The target was an LXG domain-containing protein from Schleiferilactobacillus (possibly just one domain of it): MVKAQQKYLFYAKTINDVVEGITDIQEKMDPDYQQVKNAINDDTVGDIPEDKYFSIIENFTKGTNGYRDLETKLEKSTVPARLMGNHHLLVGAFKAFVAGCQAMIDSMHDDRTVDVKAFQAAEAAQDKATDDIGKYLGRVDQLV

The starting binder was an antibody Fv: VH: QITLKESGPTLVKPTQTLTLTCTFSGFSRAYKFGSDSWIRQPPGKALEWLASISFTGRQFYNPSLKSRLTVTKDTSKNQVVLTMTNMDPVDTATYYCARERRSTLGYWGQGTLVTVSS VL: DIQMTQSPSSLSTSVGDRVTITCRASQDISNKLAWYQQKPGKAPKLLIYDASKLRSGVASRFSGSGSGTDFTFTISSLQPEDVATYFCQQAYSYPLTFGQGTKLEIK

Predicted structure:
């Protein structure tokens, strides 16, 4: 019982740290994401200054690497046996989220063009993975 | 950019139940995991925290008001709802919803003044 | 409940002056303190969190310091647009609690 309670406390702390980390990274990326999304919608991607265009890619790359670090933290956590199934689903959704973030970066080309279909597919993948993360976090919260 | 807006009655009679709705617009993935809070401010007085609801649905209430408060969330409508029973003239205040993170309130609605009067 | 006591309750000073507002918690809250600005008829605006961290987009003339029970908010050089009421808030534990506010005016 004491060891089992400690596992739940450690896992809950890990989950909290991961959620706070996601939010930190998303807040740093969101202004640049909105700028690119608006430029795509307005067909003005070519009007983004060269310095800004590549700084956006750098910001997204830094953010995506931050998400990879959070994924690793989640994967290395000590998981109570009762939560193992939901933990694996959560890790899977997080992996899909990271892949979506990388696909969005990949859609922004070095010649300062954006593959709009790939960008929008990456958006959809990130949104689905985020919904799945929220769902599995809700299940974990119900079992703690 | 996320914006929040409170809606509900502006005039309530004593003993009635107040229901306020906070509607999010401009929602993006960046705001999906936040908590949502209700705060009130009587005219010319300090802010008072009422309730919070986490993105997983866990509810937290001000202990002094807990028997009168209910907070719920409808993620399909991007809404958070506060219910406060047995309203009294002392409950006259501007009611705000806000986005809570690390127990601080970074995004606020414009507020709605609720007057409790016979 | 953690009580937050602000000082002074009102302050009148000149453009360009340094403004100092203090906040005391009834117990140790580590660095979990936020500062808000509220103009008449408007919602509060978060300026500072974790006692000293300036929120993005907030002017650098605003700063905060302190830990434990005693906290200080400073405006290094008062501007006309800084006329407002300022509140501290402990973010340490529920129930979240606020200071009573400091009304700042220009002479």
């Amino acid at each position: 019982m004491v060891k089992a309670q400690q596992k739940y406390l450690f896992y809950a702390k890990t989950i909290n740290d991961v959620v706070e980390g996601i939010t930190d990274i998303q807040e740093k990326m969101d202004p640049d994401y909105q700028q690119v999304k608006n430029a795509i919608n307005d067909d003005t991607v070519g009007d983004i200054p060269e310095d800004k265009y590549f700084s956006i890619i750098e910001n997204f790359t830094k953010g995506t690497n931050g998400y990879r670090d959070l994924e690793t933290k989640l994967e290395k956590s000590t998981v109570p046996a009762r939560l193992m199934g939901n933990h694996h689903l959560l890790v899977g959704a997080f992996k899909a989220f990271v892949a979506g973030c990388q696909a969005m970066i990949d859609s922004m080309h070095d010649d300062r063009t954006v593959d709009v279909k790939a960008f929008q597919a990456a958006e959809a993948a990130q949104d689905k993975a985020t919904d799945d993360i929220g769902k599995y976090l809700g299940r974990v919260d119900q079992l703690v | 950019q996320i914006t929040l807006k409170e809606s509900g009655p502006t005039l309530v009679k004593p003993t009635q139940t107040l229901t306020l709705t906070c509607t999010f617009s401009g929602f993006s993935r960046a705001y999906k995991f936040g908590s949502d809070s209700w705060i009130r401010q009587p005219p010319g007085k300090a802010l008072e925290w009422l309730a919070s609801i986490s993105f997983t649905g866990r509810q937290f209430y001000n202990p002094s008001l807990k028997s009168r408060l209910t907070v719920t969330k409808d993620t399909s409508k991007n809404q958070v709802v506060l219910t406060m029973t047995n309203m009294d003239p002392v409950d006259t205040a501007t009611y705000y919803c806000a986005r809570e993170r690390r127990s601080t309130l970074g995004y606020w609605g414009q507020g709605t003044l609720v007057t409790v009067s016979s | 409940d953690i009580q937050m006591t602000q000082s002074p309750s009102s302050l009148s000073t000149s453009v360009g002056d340094r403004v100092t507002i203090t906040c005391r918690a009834s117990q140790d809250i580590s660095n979990k303190l936020a500062w808000y600005q509220q103009k008449p008829g408007k919602a509060p605006k978060l300026l500072i969190y974790d006692a000293s961290k300036l929120r993005s987009g907030v002017a650098s003339r605003f700063s905060g310091s302190g830990s434990g029970t005693d906290f200080t908010f400073t405006i290094s050089s008062l501007q006309p647009e800084d006329v407002a009421t300022y509140f501290c808030q402990q973010a340490y534990s529920y129930p979240l609690t606020f200071g009573q506010g400091t009304k700042l005016e220009i002479k």

The site was a helical surface where hydrophobic Val19, Ile22, Ile133 and Leu137 lay among many acidic residues, including Glu20, Asp24, Glu27, Asp30, Asp127, Asp131 and Asp141. The starting Fv engaged it through the heavy-chain CDRs. Below, H: and L: mark the binder's heavy and light chains, target residues have no prefix, and numbering runs sequentially along each chain. All structures and binding effects were computed, and nothing was measured experimentally. Each step was built on and compared with the best design so far, called the reference.

## Step 1: H:T56V

In CDR-H2, H:Thr56 lay against Leu137, Gly138 and Asp141 and hydrogen-bonded to Asp141. With valine, predicted affinity was about the same, and the starting design remained the reference. Valine still touched Leu137 and Gly138 but lost Asp141, suggesting that the threonine hydroxyl contributed little net benefit.

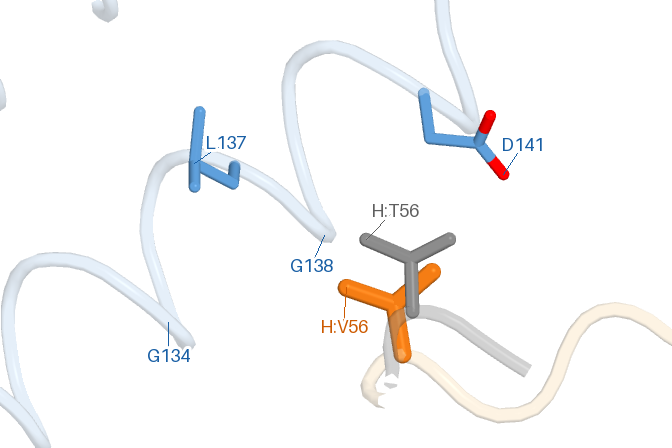
H:T56V near Leu137, Gly138 and Asp141, with the old side chain in gray, the new one in orange and target residues in blue. These views use one predicted model apiece and draw its polar contacts as dashes; some don't hold up in repeat predictions, and the text doesn't count them.

## Step 2: H:G34L and H:R101G

H:Gly34 in CDR-H1 had no stable target contact. H:Arg101 in CDR-H3 formed salt bridges with Glu20, Asp24 and Glu27 and rested against Thr23. The pair of substitutions was favored by the calculation and became the reference.

H:Leu34 now touched Thr23, while H:Gly101 retained none of the arginine's contacts. Hydrogen bonds also appeared from H:Lys32 to Thr130 and from H:Tyr107 to Glu27. Exposed salt bridges carry a desolvation cost, so the new arrangement may have outweighed their loss, but neither substitution was tested alone.

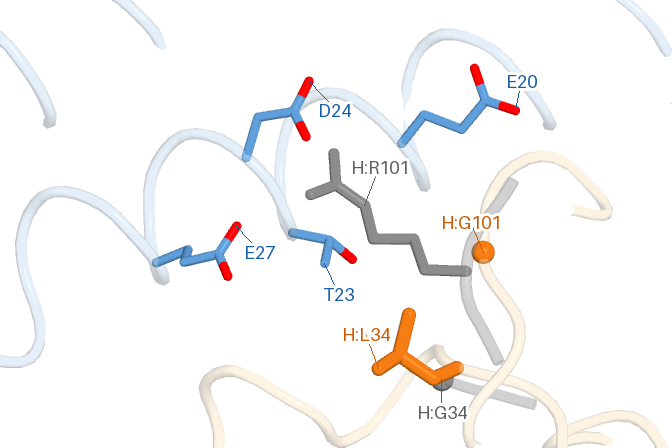
H:G34L and H:R101G with Glu20, Thr23, Asp24 and Glu27.

## Step 3: H:R102N

H:Arg102 in CDR-H3 paired with the carboxylates of Glu20 and Asp24. The asparagine variant was predicted to bind far worse. It still touched Glu20 and hydrogen-bonded to Asp24, but a neutral amide cannot form salt bridges. With H:Arg101 already gone, this acidic patch probably depended on the remaining arginine.

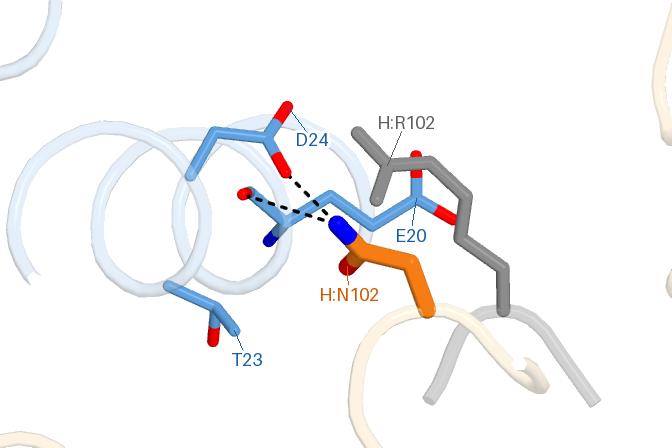
H:R102N beside Glu20, Thr23 and Asp24.

## Step 4: H:F33L

The ring of H:Phe33 in CDR-H1 contacted Val19, Ile22, Thr130 and Ile133. Leucine made the modelled interaction stronger and was carried forward.

It touched only Ile22 and Ile133, but contacts shifted along the loop. The H:Ser28 backbone gained a hydrogen bond to Gln26, and H:Arg29 switched its salt bridge from Asp127 to Asp30 and settled against Tyr33. A smaller hydrophobic side chain may have let the whole loop sit better.

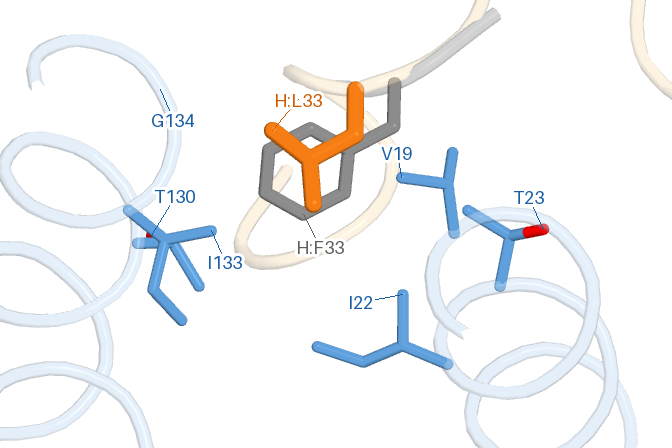
H:F33L among Val19, Ile22, Thr130 and Ile133.

## Step 5: H:F27K and H:K32Y

Within CDR-H1, H:Phe27 lay against Tyr33, Glu123 and Asp127, while H:Lys32 formed salt bridges with Asp127 and Asp131 and a hydrogen bond with Thr130. The calculation strongly disfavored the combination. It gave no reliable bound structure, so new contacts could not be assigned. Losing the aromatic packing, the lysine's charge pairing or both could have been responsible.

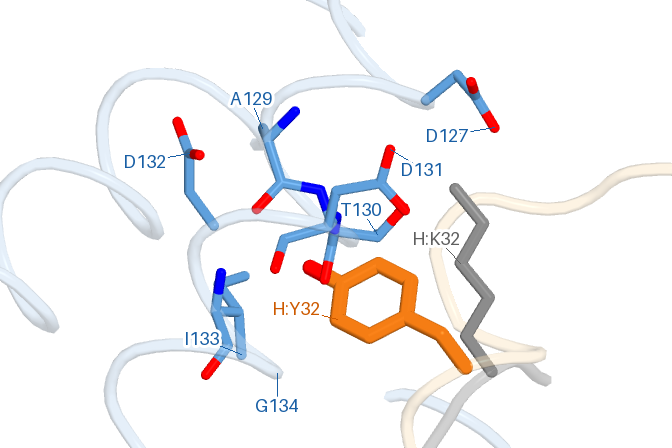
H:K32Y laid onto the earlier design's pose, near Asp127, Thr130 and Asp131.

## Step 6: H:F55S

H:Phe55 in CDR-H2 covered Gly134 and Leu137. Predicted affinity was lower with serine, which made no lasting contact with the target. A helical glycine leaves room for a broad side chain to lie close, and serine was probably too small and polar to use that surface.

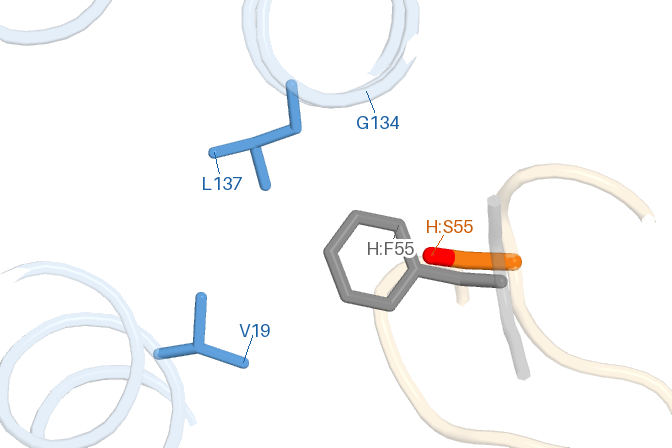
H:F55S with Val19, Gly134 and Leu137.

## Step 7: H:L33T

H:Leu33 sat against Ile22 and Ile133. With threonine, the modelled interaction became much weaker, and the Fv could not be placed with confidence. Threonine is shorter, branched at the beta carbon and polar, any of which might have suited the isoleucines poorly.

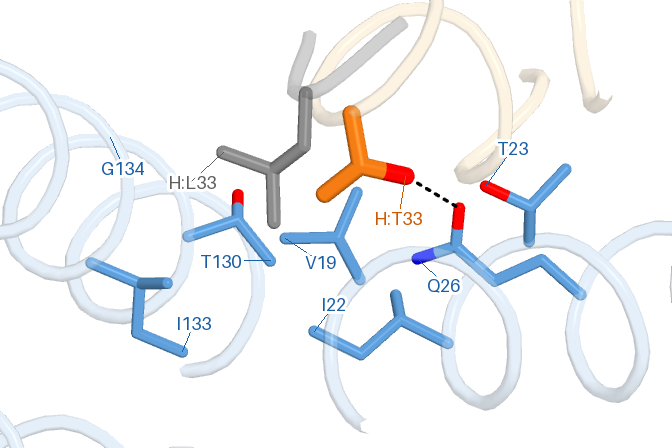
H:L33T and the surface around Ile22, Thr130 and Ile133.

## Step 8: H:K32Q

This substitution changed only H:Lys32, the partner of Asp127, Thr130 and Asp131. The variant was predicted to bind far worse, and its binding geometry was uncertain. Glutamine can still hydrogen-bond, so the lysine's positive charge and reach were the likely missing features. That reading also fitted step 5.

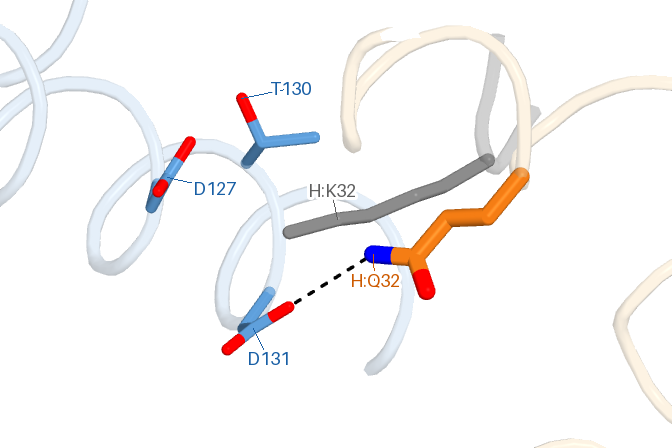
H:K32Q beside Asp127, Thr130 and Asp131.

## Step 9: H:L34P and H:T56E

H:Leu34 touched Thr23, and H:Thr56 contacted Gly138 and hydrogen-bonded to Asp141. Together, the substitutions lowered predicted affinity sharply and left no trustworthy model of the complex. Proline could have distorted CDR-H1, and glutamate could have been repelled by Asp141, but this step did not separate the effects.

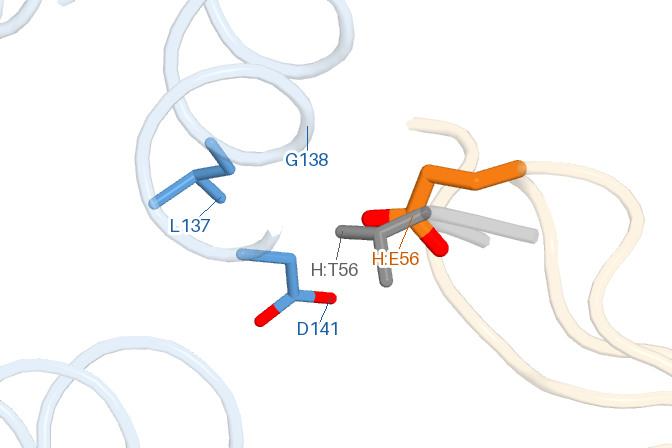
H:T56E with Leu137, Gly138 and Asp141.

## Step 10: H:L34Q

Here the leucine resting on Thr23 was exchanged for a polar residue of similar size. The substitution was heavily disfavored by the calculation. H:Gln34 only grazed Thr23, the H:Ser28 backbone lost its bond to Gln26, and H:Arg29 lost Asp30 and Tyr33. Nonpolar packing by H:Leu34 thus seemed to help position the rest of CDR-H1.

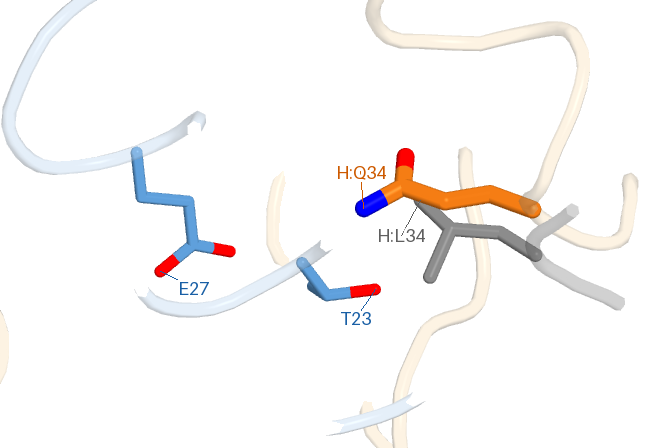
H:L34Q near Thr23 and Glu27.

## Step 11: H:L33V

Valine offered a shorter but still nonpolar replacement for the leucine on Ile22 and Ile133. Predicted affinity was far lower, and no dependable binding mode emerged. Since valine fared like threonine, polarity alone was unlikely to explain step 7. Insufficient reach or beta branching fitted both results, as well as the better showing of leucine and phenylalanine.

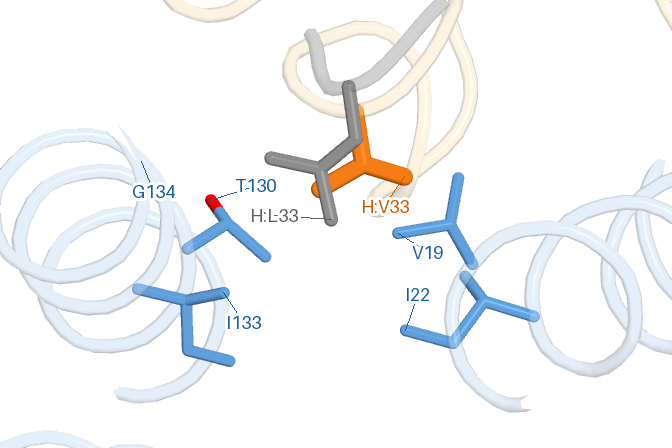
H:L33V among Val19, Ile22, Thr130 and Ile133.

## Step 12: H:Y107Q

H:Tyr107 in CDR-H3 hydrogen-bonded to Glu27. Glutamine weakened the modelled interaction greatly and had no persistent target contact. It was probably too short to reach Glu27, although the tyrosine ring may also have supported the shape of the loop.

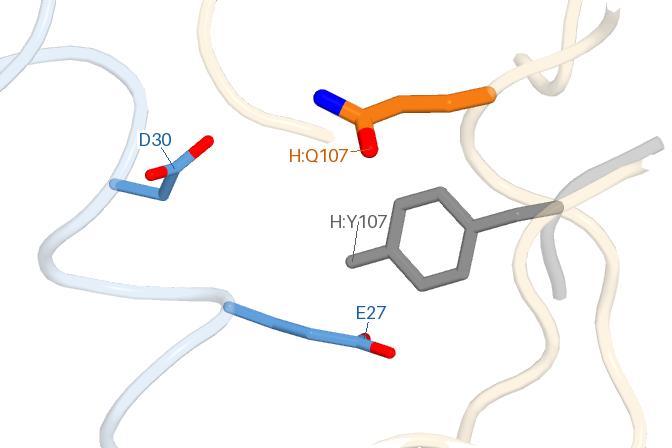
H:Y107Q with Glu27 and Asp30.

## Step 13: H:R29Q

H:Arg29 in CDR-H1 lay along Gln26, Tyr33 and Gln126 and formed a salt bridge with Asp30. It also hydrogen-bonded to Gln126 and, through its backbone, to Thr130. The glutamine variant was predicted to bind much worse.

H:Gln29 kept only the packing against Gln126. H:Ser28 lost its bond to Gln26, and H:Ala30 lost Ile22 and Thr23. The arginine's length and charge apparently helped anchor its neighbors too.

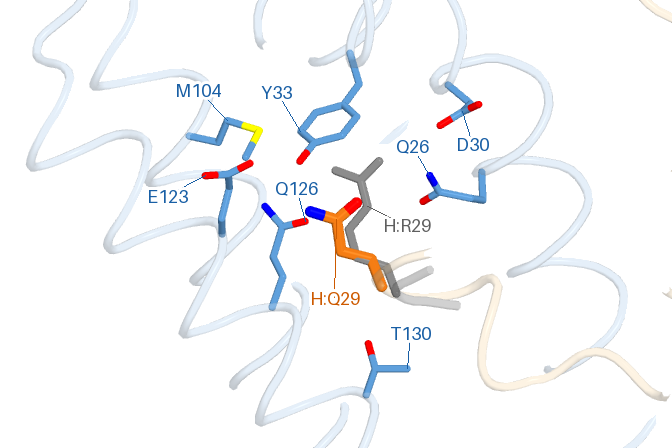
H:R29Q near Gln26, Asp30, Tyr33 and Gln126.

## Step 14: H:S103K

H:Ser103 in CDR-H3 had no regular partner on the target. Predicted affinity was higher with lysine, and this variant replaced the step 4 design as the reference. Lysine made no stable contact either, so direct contacts did not explain the gain. Longer-range attraction to the acidic surface was one possibility.

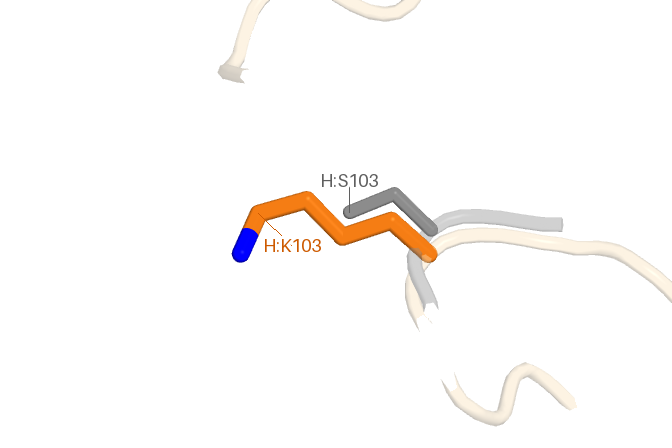
H:S103K, with no target residue close enough to be drawn.

## Step 15: H:S28N and H:Y107R

H:Ser28 in CDR-H1 bonded to Gln26 through its backbone, and in this reference H:Tyr107 only brushed Glu27. The calculation disfavored the pair.

H:Asn28 preserved the backbone bond, while H:Arg107 found no steady partner. Among other shifts, H:Phe27 gained Tyr33 and H:Tyr31 traded Glu27 for Thr23, while H:Leu33 lost Ile22 and H:Arg29 lost a backbone bond to Asp127. CDR-H1 may have been seated less well, though neither substitution could be singled out.

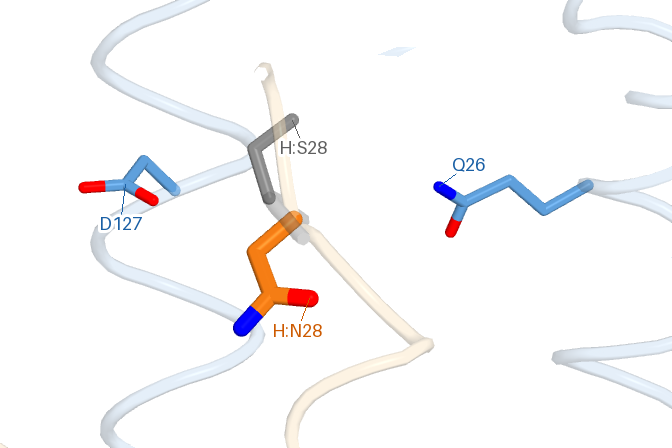
H:S28N with Gln26 and Asp127.

## Step 16: H:R29H

H:Arg29 still contacted Gln26, Tyr33 and Gln126 and paired with Asp30, with backbone bonds to Asp127 and Thr130. The modelled interaction was weaker with histidine.

The ring lay against Tyr33, Glu123 and Gln126 and hydrogen-bonded to Tyr33 and Asp127, and the backbone bonds survived. Like glutamine, however, the mostly neutral histidine lost Gln26 and the Asp30 salt bridge, again pointing to a preference for a long, positive side chain.

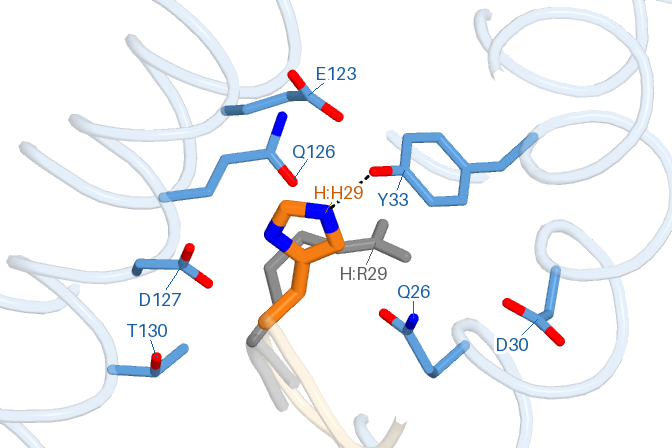
H:R29H among Asp30, Tyr33, Glu123, Gln126 and Asp127.

## Step 17: H:A30E

H:Ala30 in CDR-H1 nestled against Ile22 and Gln26, with a backbone hydrogen bond to the latter. The glutamate variant was predicted to bind worse.

It reached further, touching Phe97 and hydrogen-bonding to Tyr67, but H:Ser28 lost its bond to Gln26 and H:Arg29 lost Gln26 and Asp30. Fitting a larger, charged group into partly hydrophobic surroundings probably cost more than the added contacts returned.

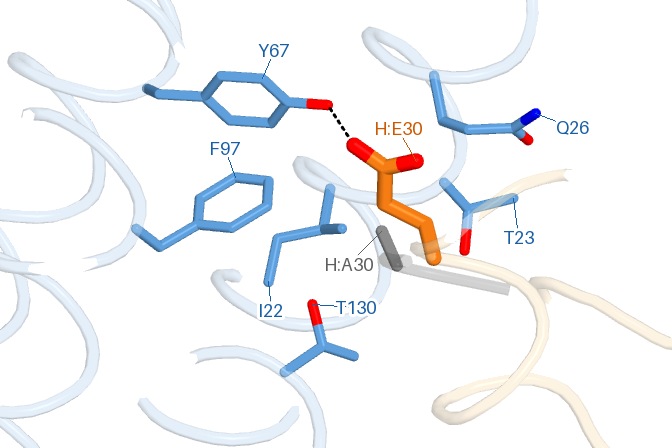
H:A30E with Ile22, Gln26, Tyr67 and Phe97.

## The final design and the target's preferences

The best design came from step 14. It carried H:F33L, H:G34L, H:R101G and H:S103K, had a confidently modelled interface, and was predicted to bind far better than the start.

Its sequence was: VH: QITLKESGPTLVKPTQTLTLTCTFSGFSRAYKLLSDSWIRQPPGKALEWLASISFTGRQFYNPSLKSRLTVTKDTSKNQVVLTMTNMDPVDTATYYCAREGRKTLGYWGQGTLVTVSS VL: DIQMTQSPSSLSTSVGDRVTITCRASQDISNKLAWYQQKPGKAPKLLIYDASKLRSGVASRFSGSGSGTDFTFTISSLQPEDVATYFCQQAYSYPLTFGQGTKLEIK

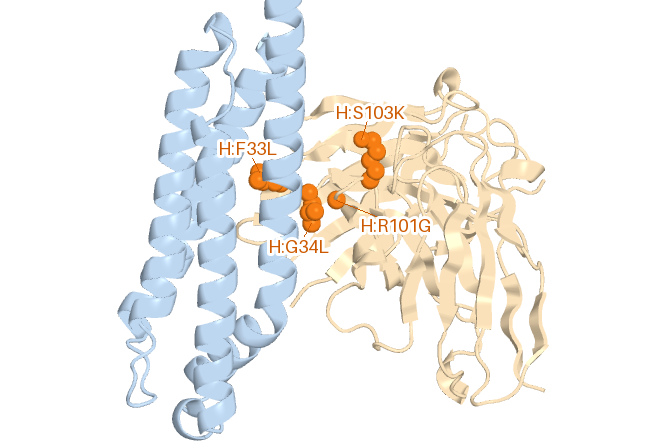
The whole final complex, with the target in pale blue, the binder in pale orange and side chains that differ from the start as orange spheres.

The predictions favored an interface led by CDR-H1, with well-fitted hydrophobic side chains: H:Leu33 on Ile22 and Ile133, H:Leu34 on Thr23, a small H:Ala30 beside Ile22 and, from CDR-H2, aromatic H:Phe55 over Gly134 and Leu137.

Around these, they favored long, positive side chains facing carboxylates: H:Arg29 at Asp30, H:Lys32 at Asp127 and Asp131, and H:Arg102 at Glu20. H:Lys103 was preferred without a direct contact, and H:Tyr107 was preferred over glutamine. H:Arg58 and L:Arg55 also paired with Asp141 and Glu27, respectively, but were never varied. Some polar contacts looked dispensable, since H:Thr56 tolerated valine and H:Arg101 could go when H:Leu34 came in.

The calculations argued against neutralizing H:Arg29, H:Lys32 or H:Arg102, replacing H:Leu33 with a short beta-branched residue, making H:Leu34 or H:Phe55 polar, and putting an acid in place of H:Ala30.